# Editing a minibinder against Myxococcus endodeoxyribonuclease RUS

The starting design is a 64-residue minibinder that lays a strand, a loop and a helix against its target, endodeoxyribonuclease RUS from Myxococcus.

Target sequence: MLSPQPAATPQVPSTTPPLAEVRLSLPWPPSGNRYWRSDRGATPHTSDEGKAYKAQVKASHMGQRALKGPVVLSATLYPPTRQKSDLGNRLKVLEDALELVAYLNDNQVRRYRDVAFADGAHGKAARVEVVLEGQEWATPAEVEAERVRRAEQARKRRATLARNRAAKKLDGLRVTPAVRRGGVA

Starting binder: MYLEATIELETSKGKRTIRLYGYREGDFTEVHVEVDRSGVSEDDKDALQDVMFNAINEIVEELQ

The two are predicted to dock like this:
Amino acid sequence: MLSPQPAATPQVPSTTPPLAEVRLSLPWPPSGNRYWRSDRGATPHTSDEGKAYKAQVKASHMGQRALKGPVVLSATLYPPTRQKSDLGNRLKVLEDALELVAYLNDNQVRRYRDVAFADGAHGKAARVEVVLEGQEWATPAEVEAERVRRAEQARKRRATLARNRAAKKLDGLRVTPAVRRGGVA
Amino acid sequence: MYLEATIELETSKGKRTIRLYGYREGDFTEVHVEVDRSGVSEDDKDALQDVMFNAINEIVEELQ
Repeated sequence: MLSPQPAATPQVPSTTPPLAEVRLSLPWPPSGNRYWRSDRGATPHTSDEGKAYKAQVKASHMGQRALKGPVVLSATLYPPTRQKSDLGNRLKVLEDALELVAYLNDNQVRRYRDVAFADGAHGKAARVEVVLEGQEWATPAEVEAERVRRAEQARKRRATLARNRAAKKLDGLRVTPAVRRGGVA
Repeated sequence: MYLEATIELETSKGKRTIRLYGYREGDFTEVHVEVDRSGVSEDDKDALQDVMFNAINEIVEELQ
């Protein structure tokens, strides 16, 4: 059974209002420091907590059609506490978590329209309300192709990190001088 | 209060411009952001994201 189809009738150019629209309510995201893991000197990768958040977003929005092409993102952030530090990092997490759910790649996000940060402490009601405005829906085949491409990219990245780690170990061995300071007293 | 910022970043595909417009309205702090992130490498994408989101954070803090 297909989701309700957005109206196929275009009304305005891509900058306002959209030919296709996605509205999602997302759980409050973890901070970027918890979403990605960073090994020493390595490029960050998604942590177990980050994978759990992505899975939660995907499970909560099963059947959501993905957009392709340029999108405009609007978000209203309802933080759990009055502390507003790391709000930009929360947006970075949101962009990542929406890949393969509401769009193919976060490079599609060309503009933020109405990024708003609600005052006050929202506690258990903390969340992000997202609106995406786009021009075209991706087909299921296009979504699957992107999923495969990303899996290959992740595999290549892990192989590169393993080579870099091995190279650093060898450099350490090569550059370890036997330092014996002369008998200066 | 209304803030504008323009940031240029050198990428392997040339300069990219990030434009930000921030203001407070009612109980909200709003930031509009425009950037061309098409065609960049994954490393350039990460750099653009870091610059953009740090700038958003700074604008929000400045408007508080």

The binder's third strand pairs with the target's backbone from Y112 to F117. In the following loop, binder D36 and R37 form salt bridges with target R110 and E95. On the helix, binder F53 rests against target G88, L91, K92, E95 and Y112. Throughout, residues numbered above 64 are the target's.

All structures here are predicted, and the binding outcomes are computed from them rather than measured.

## Round 1: H32Q

Problem: Does H32Q improve binding, or is it a liability?

Solution: It improves predicted binding and becomes the incumbent, the design that further edits build on. On the third strand, glutamine keeps histidine's packing and hydrogen bond at target R113 but stops packing against D114. The pose shifts, bringing binder I56 against G88 and V60 against L87, so the benefit may come from a better-seated helix.

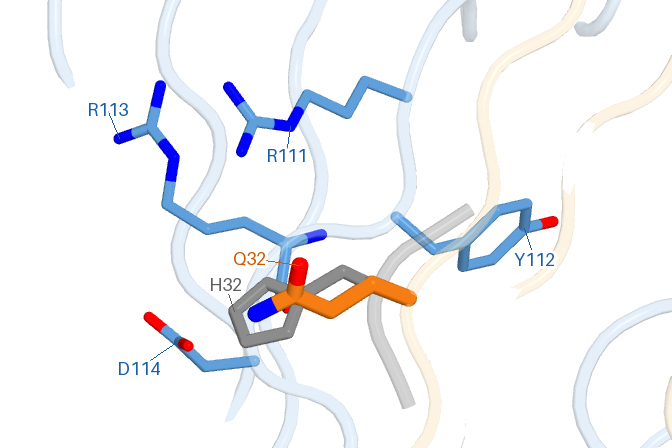
H32Q beside target R111 to D114, with the old side chain gray, the new one orange and target residues blue. The close-ups each come from a single predicted structure, whose polar contacts are dashed; the text follows the consensus of the predictions, so the two can differ.

## Round 2: V31I and D50Y

Problem: What happens to binding with V31I and D50Y?

Solution: Predicted binding increases greatly, and both edits join the incumbent. Strand residue 31 keeps its backbone hydrogen bond with target V115. Helix residue 50 gives up its salt bridge with K92 and finds no stable partner. The pose shifts, but these contacts do not explain the gain, and neither edit can be credited alone.

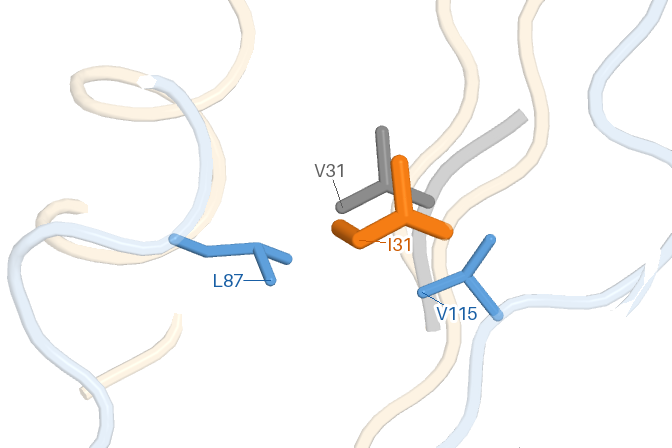
V31I beside target L87 and V115.

## Round 3: V35I and N57S

Problem: V35I with N57S: good idea or bad idea?

Solution: Bad idea; predicted binding drops sharply. Loop residue I35 keeps its backbone bond with target R110 and adds packing there. On the helix, S57 still bonds to the G88 backbone but loses asparagine's contacts with D86 and L87, while binder Q64 leaves K84. Serine's shorter reach may be responsible, though the edits are not separated.

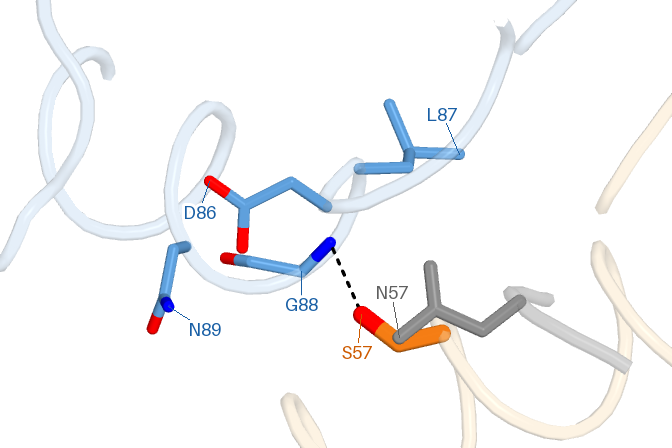
N57S beside target D86 to N89.

## Round 4: E4L and T29S

Problem: Any binding benefit from E4L with T29S?

Solution: None; the pair is a large predicted liability. Position 4, on the first strand, has no lasting target contact either way. T29 packs against target K84 and F117 and pairs with the F117 backbone, whereas S29 only grazes that strand. Threonine's branched side chain plausibly steadies the pairing, although E4L may also matter.

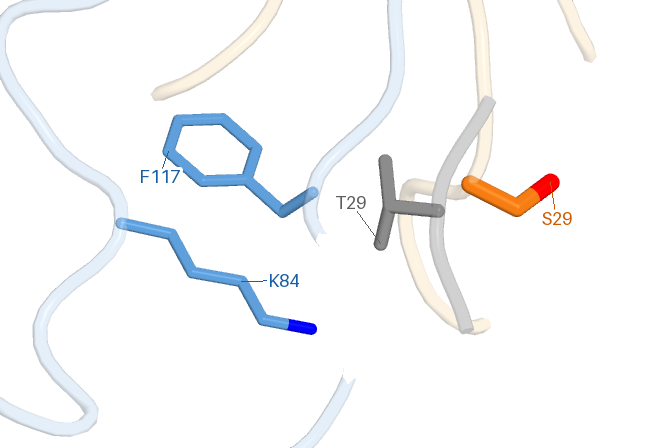
T29S beside target K84 and F117.

## Round 5: T29D and S38T

Problem: Do T29D and S38T improve binding, or are they a liability?

Solution: They are a large liability in the model. D29 keeps the backbone bond with target F117 and trades threonine's packing for a salt bridge with K84. Loop residue T38 gains a hydrogen bond to R110. The new polar contacts may not repay the lost packing, but either edit could be at fault.

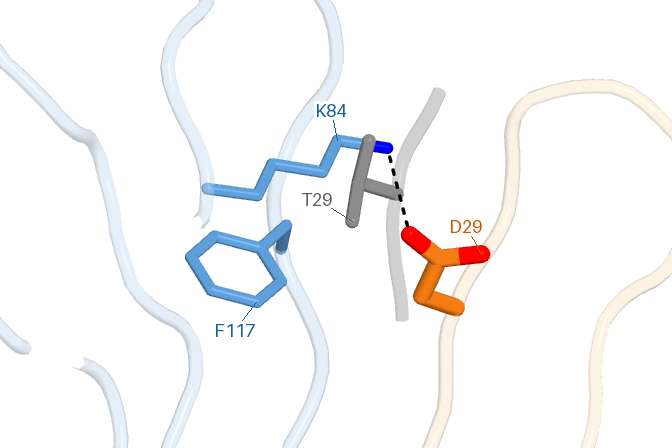
T29D beside target K84 and F117.

## Round 6: F28A

Problem: What happens to binding if F28A is introduced?

Solution: Predicted binding decreases. The phenylalanine ring on the third strand lies against target A116; alanine loses that contact, and the pose shifts. In this background, apparently nothing makes up for the missing nonpolar surface.

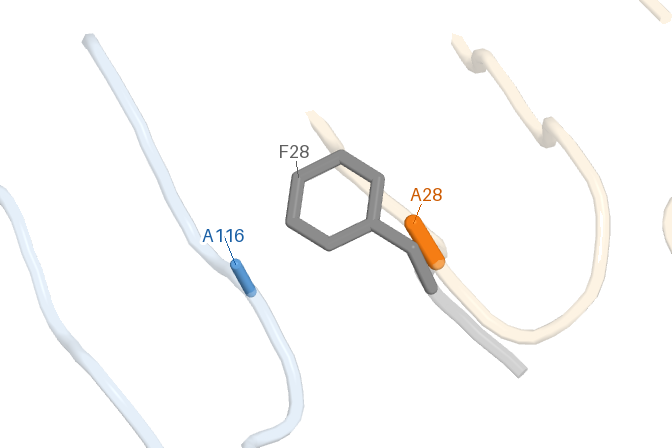
F28A beside target A116.

## Round 7: S38T and V60Y

Problem: Is S38T with V60Y a good idea or a bad one?

Solution: A bad one; modelled binding falls steeply. T38 packs against target N107, and helix residue Y60 adds F117 to valine's contacts with K84 and L87. However, the pose shifts, and binder D27, F28 and T29 lose contacts, including the backbone bond with F117. The bulky tyrosine may displace this end of the strand, though it is not tested alone.

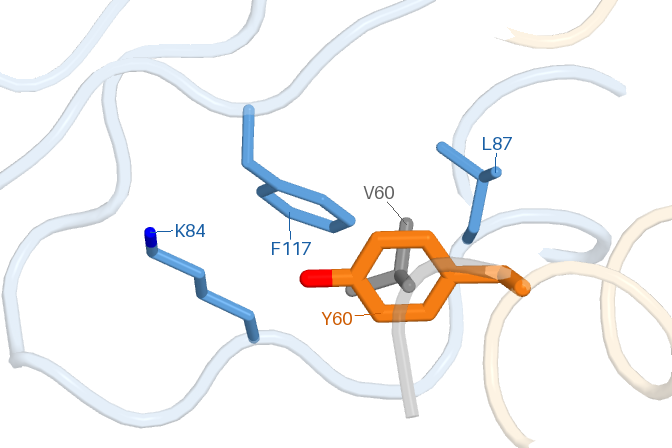
V60Y beside target K84, L87 and F117.

## Round 8: R37V

Problem: Does R37V bring any binding benefit?

Solution: None; predicted binding is far weaker. The loop arginine bridges to target E95, hydrogen-bonds to the backbone of D106 and V109, and lies against N107. With valine, the binder cannot be placed reliably, probably because a short nonpolar side chain offers neither the charge nor the hydrogen bonds.

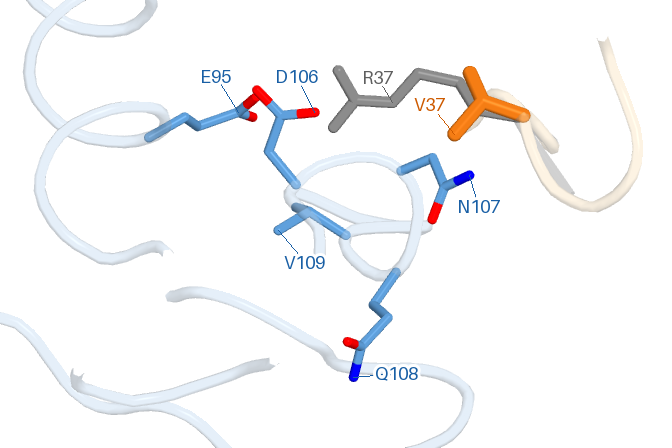
R37V laid onto the earlier design's pose, beside target E95 and D106 to V109.

## Round 9: D36S

Problem: Is D36S an improvement or a liability?

Solution: It is a severe predicted liability. Loop residue D36 packs against target R110 and pairs with its charge. Serine leaves the binding pose uncertain, suggesting that this salt bridge helps anchor the loop.

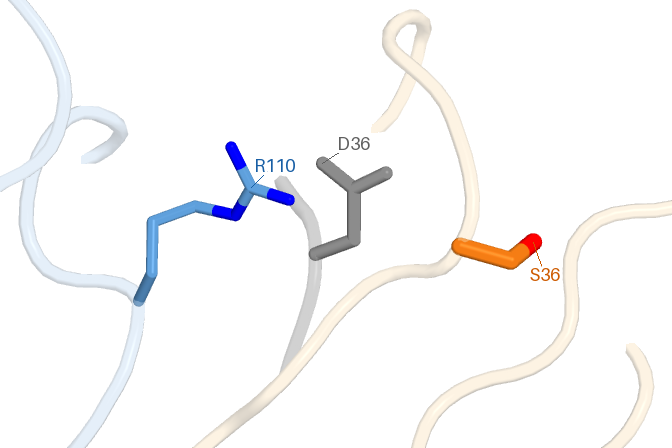
D36S laid onto the earlier design's pose, beside target R110.

## Round 10: L9V

Problem: How does binding respond to L9V?

Solution: Predicted binding stays about level, and the incumbent stands. On the first strand, leucine has no consistent target contact and valine only brushes target V175, so there seems little to gain or lose.

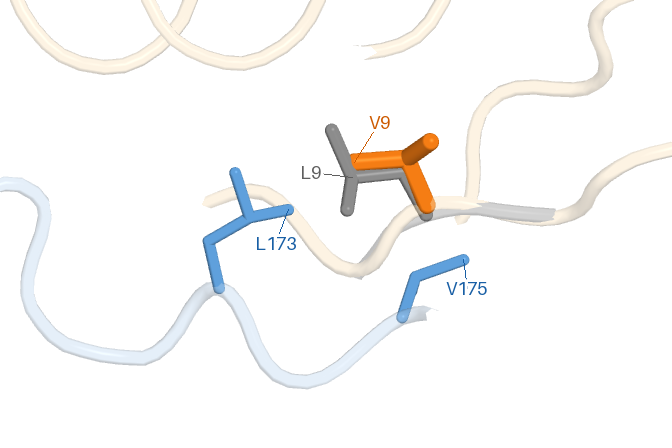
L9V beside target L173 and V175, with the old binder laid onto the new pose.

## Round 11: F53I

Problem: F53I: good idea or bad idea?

Solution: Bad idea; expected affinity drops sharply. The ring spans target G88, L91, K92 and E95, and with isoleucine no dependable pose emerges. A smaller, branched side chain probably cannot cover this stretch of target helix.

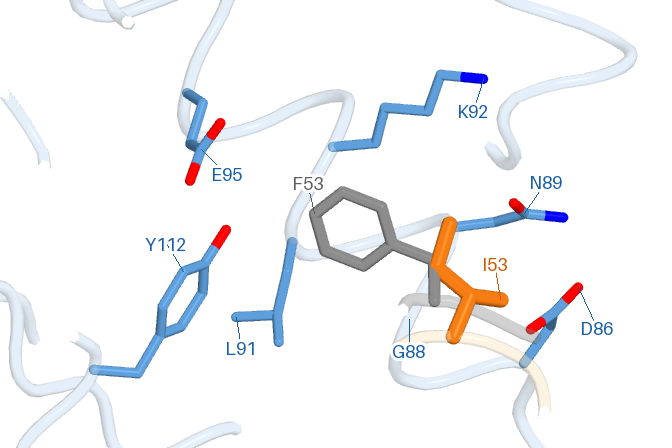
F53I beside target residues including G88, L91, K92 and E95.

## Round 12: F28Y and F53L

Problem: Any benefit from F28Y with F53L?

Solution: None; computed binding is much worse. Y28 preserves the packing against target A116. L53 reaches G88 and K92 but loses L91 and E95, although binder Q49 picks up contacts with K92 and E95. Given round 11, losing the ring at 53 is the likelier cause, though F28Y is not cleared.

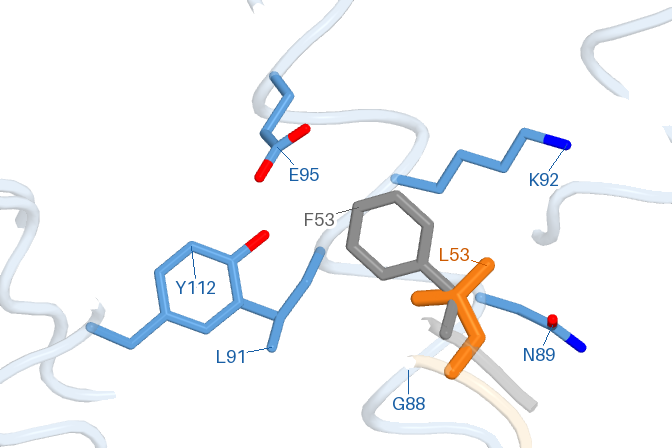
F53L beside target residues including G88, L91, K92 and E95.

## Round 13: R37N

Problem: Does R37N help binding or hurt it?

Solution: It hurts predicted binding badly, and the binder has no trustworthy placement. Asparagine can donate hydrogen bonds, yet it fares like valine. Polarity alone seems insufficient: engaging target E95 and the D106 and V109 backbone likely takes arginine's length and charge.

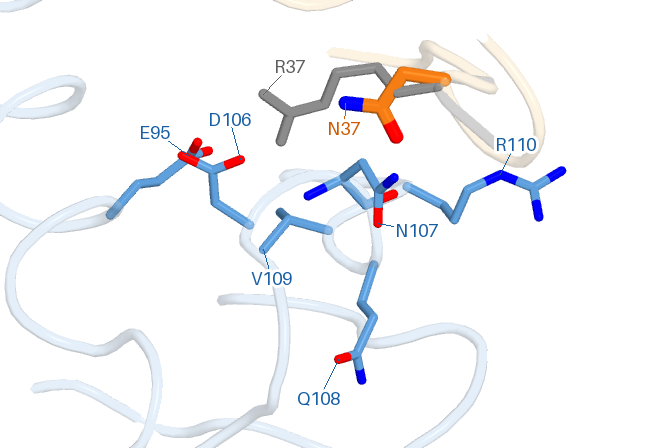
R37N laid onto the earlier design's pose, beside target E95 and D106 to R110.

## Round 14: F28A and E30I

Problem: What happens to binding with F28A and E30I?

Solution: Predicted binding increases, and both edits enter the incumbent. A28 only skims the target strand. I30 keeps glutamate's packing against target D114 and A116 while removing a negative charge beside D114. As the pose shifts, binder R24 and D27 regain their starting contacts with D119, while D27 loses a bond to K84, and T29 and Q32 lose some packing.

F28A alone is harmful on the same incumbent, so the gain points to E30I. Isoleucine probably relieves charge repulsion, and its branched shape suits a strand.

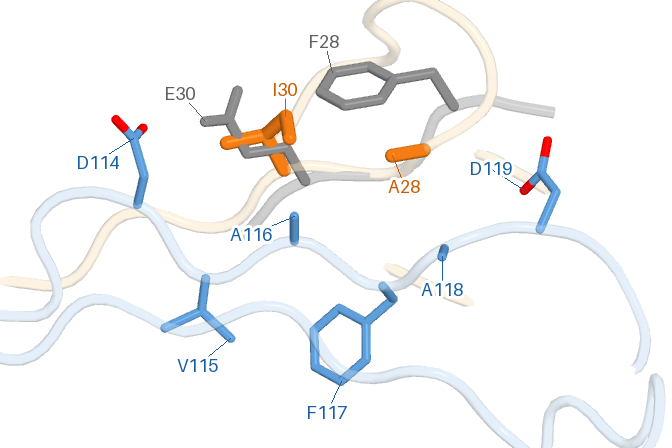
E30I and F28A beside target D114 to D119.

## Round 15: D46E

Problem: Is D46E a good idea or a bad one?

Solution: Neither, really; predicted binding holds about steady, and the incumbent stays. Helix residue D46 has no stable partner, whereas the longer glutamate bridges to target R157, which binder E42 now also touches. Such a bridge may barely repay the cost of shedding water.

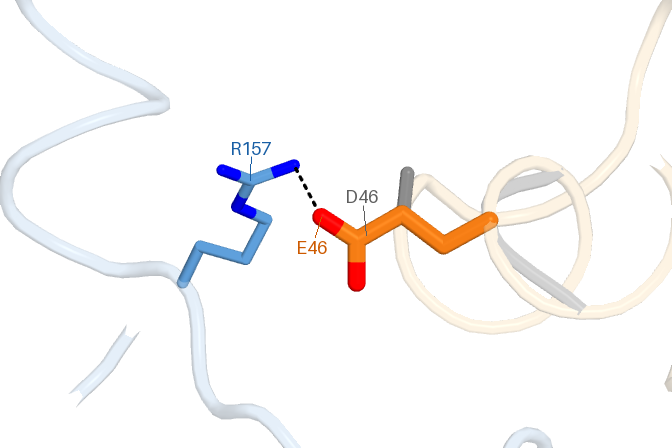
D46E beside target R157, with the old binder laid onto the new pose.

## The resulting design

The best design comes from round 14 and carries F28A, E30I, V31I, H32Q and D50Y. Its interface is confidently modelled, and its predicted binding is far better than the starting design's.

Final binder: MYLEATIELETSKGKRTIRLYGYREGDATIIQVEVDRSGVSEDDKDALQYVMFNAINEIVEELQ

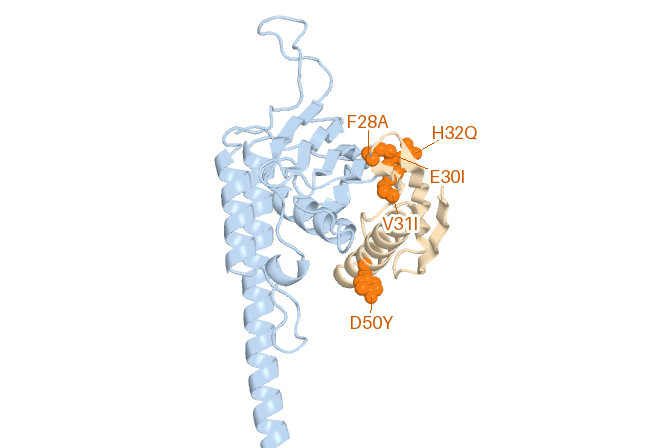
The final complex, with the target pale blue, the binder pale orange and side chains that differ from the start as orange spheres.

## What this target wants

The predictions favor a binder whose residues 29 to 35 pair with the backbone of target R110 to F117. They prefer threonine at 29, glutamine at 32 and nonpolar isoleucine at 30, next to acidic D114. I31 and Y50 are supported only as a pair.

Three binder side chains appear to anchor the interface: acidic D36 against target R110, long, positive R37 against E95, and aromatic F53 across G88, L91 and K92. Keeping N57 and V60 also looks prudent, though that evidence comes from paired edits.

The predictions argue against shortening those anchors, placing an acid beside D114, or gaining side-chain contacts at the expense of strand pairing.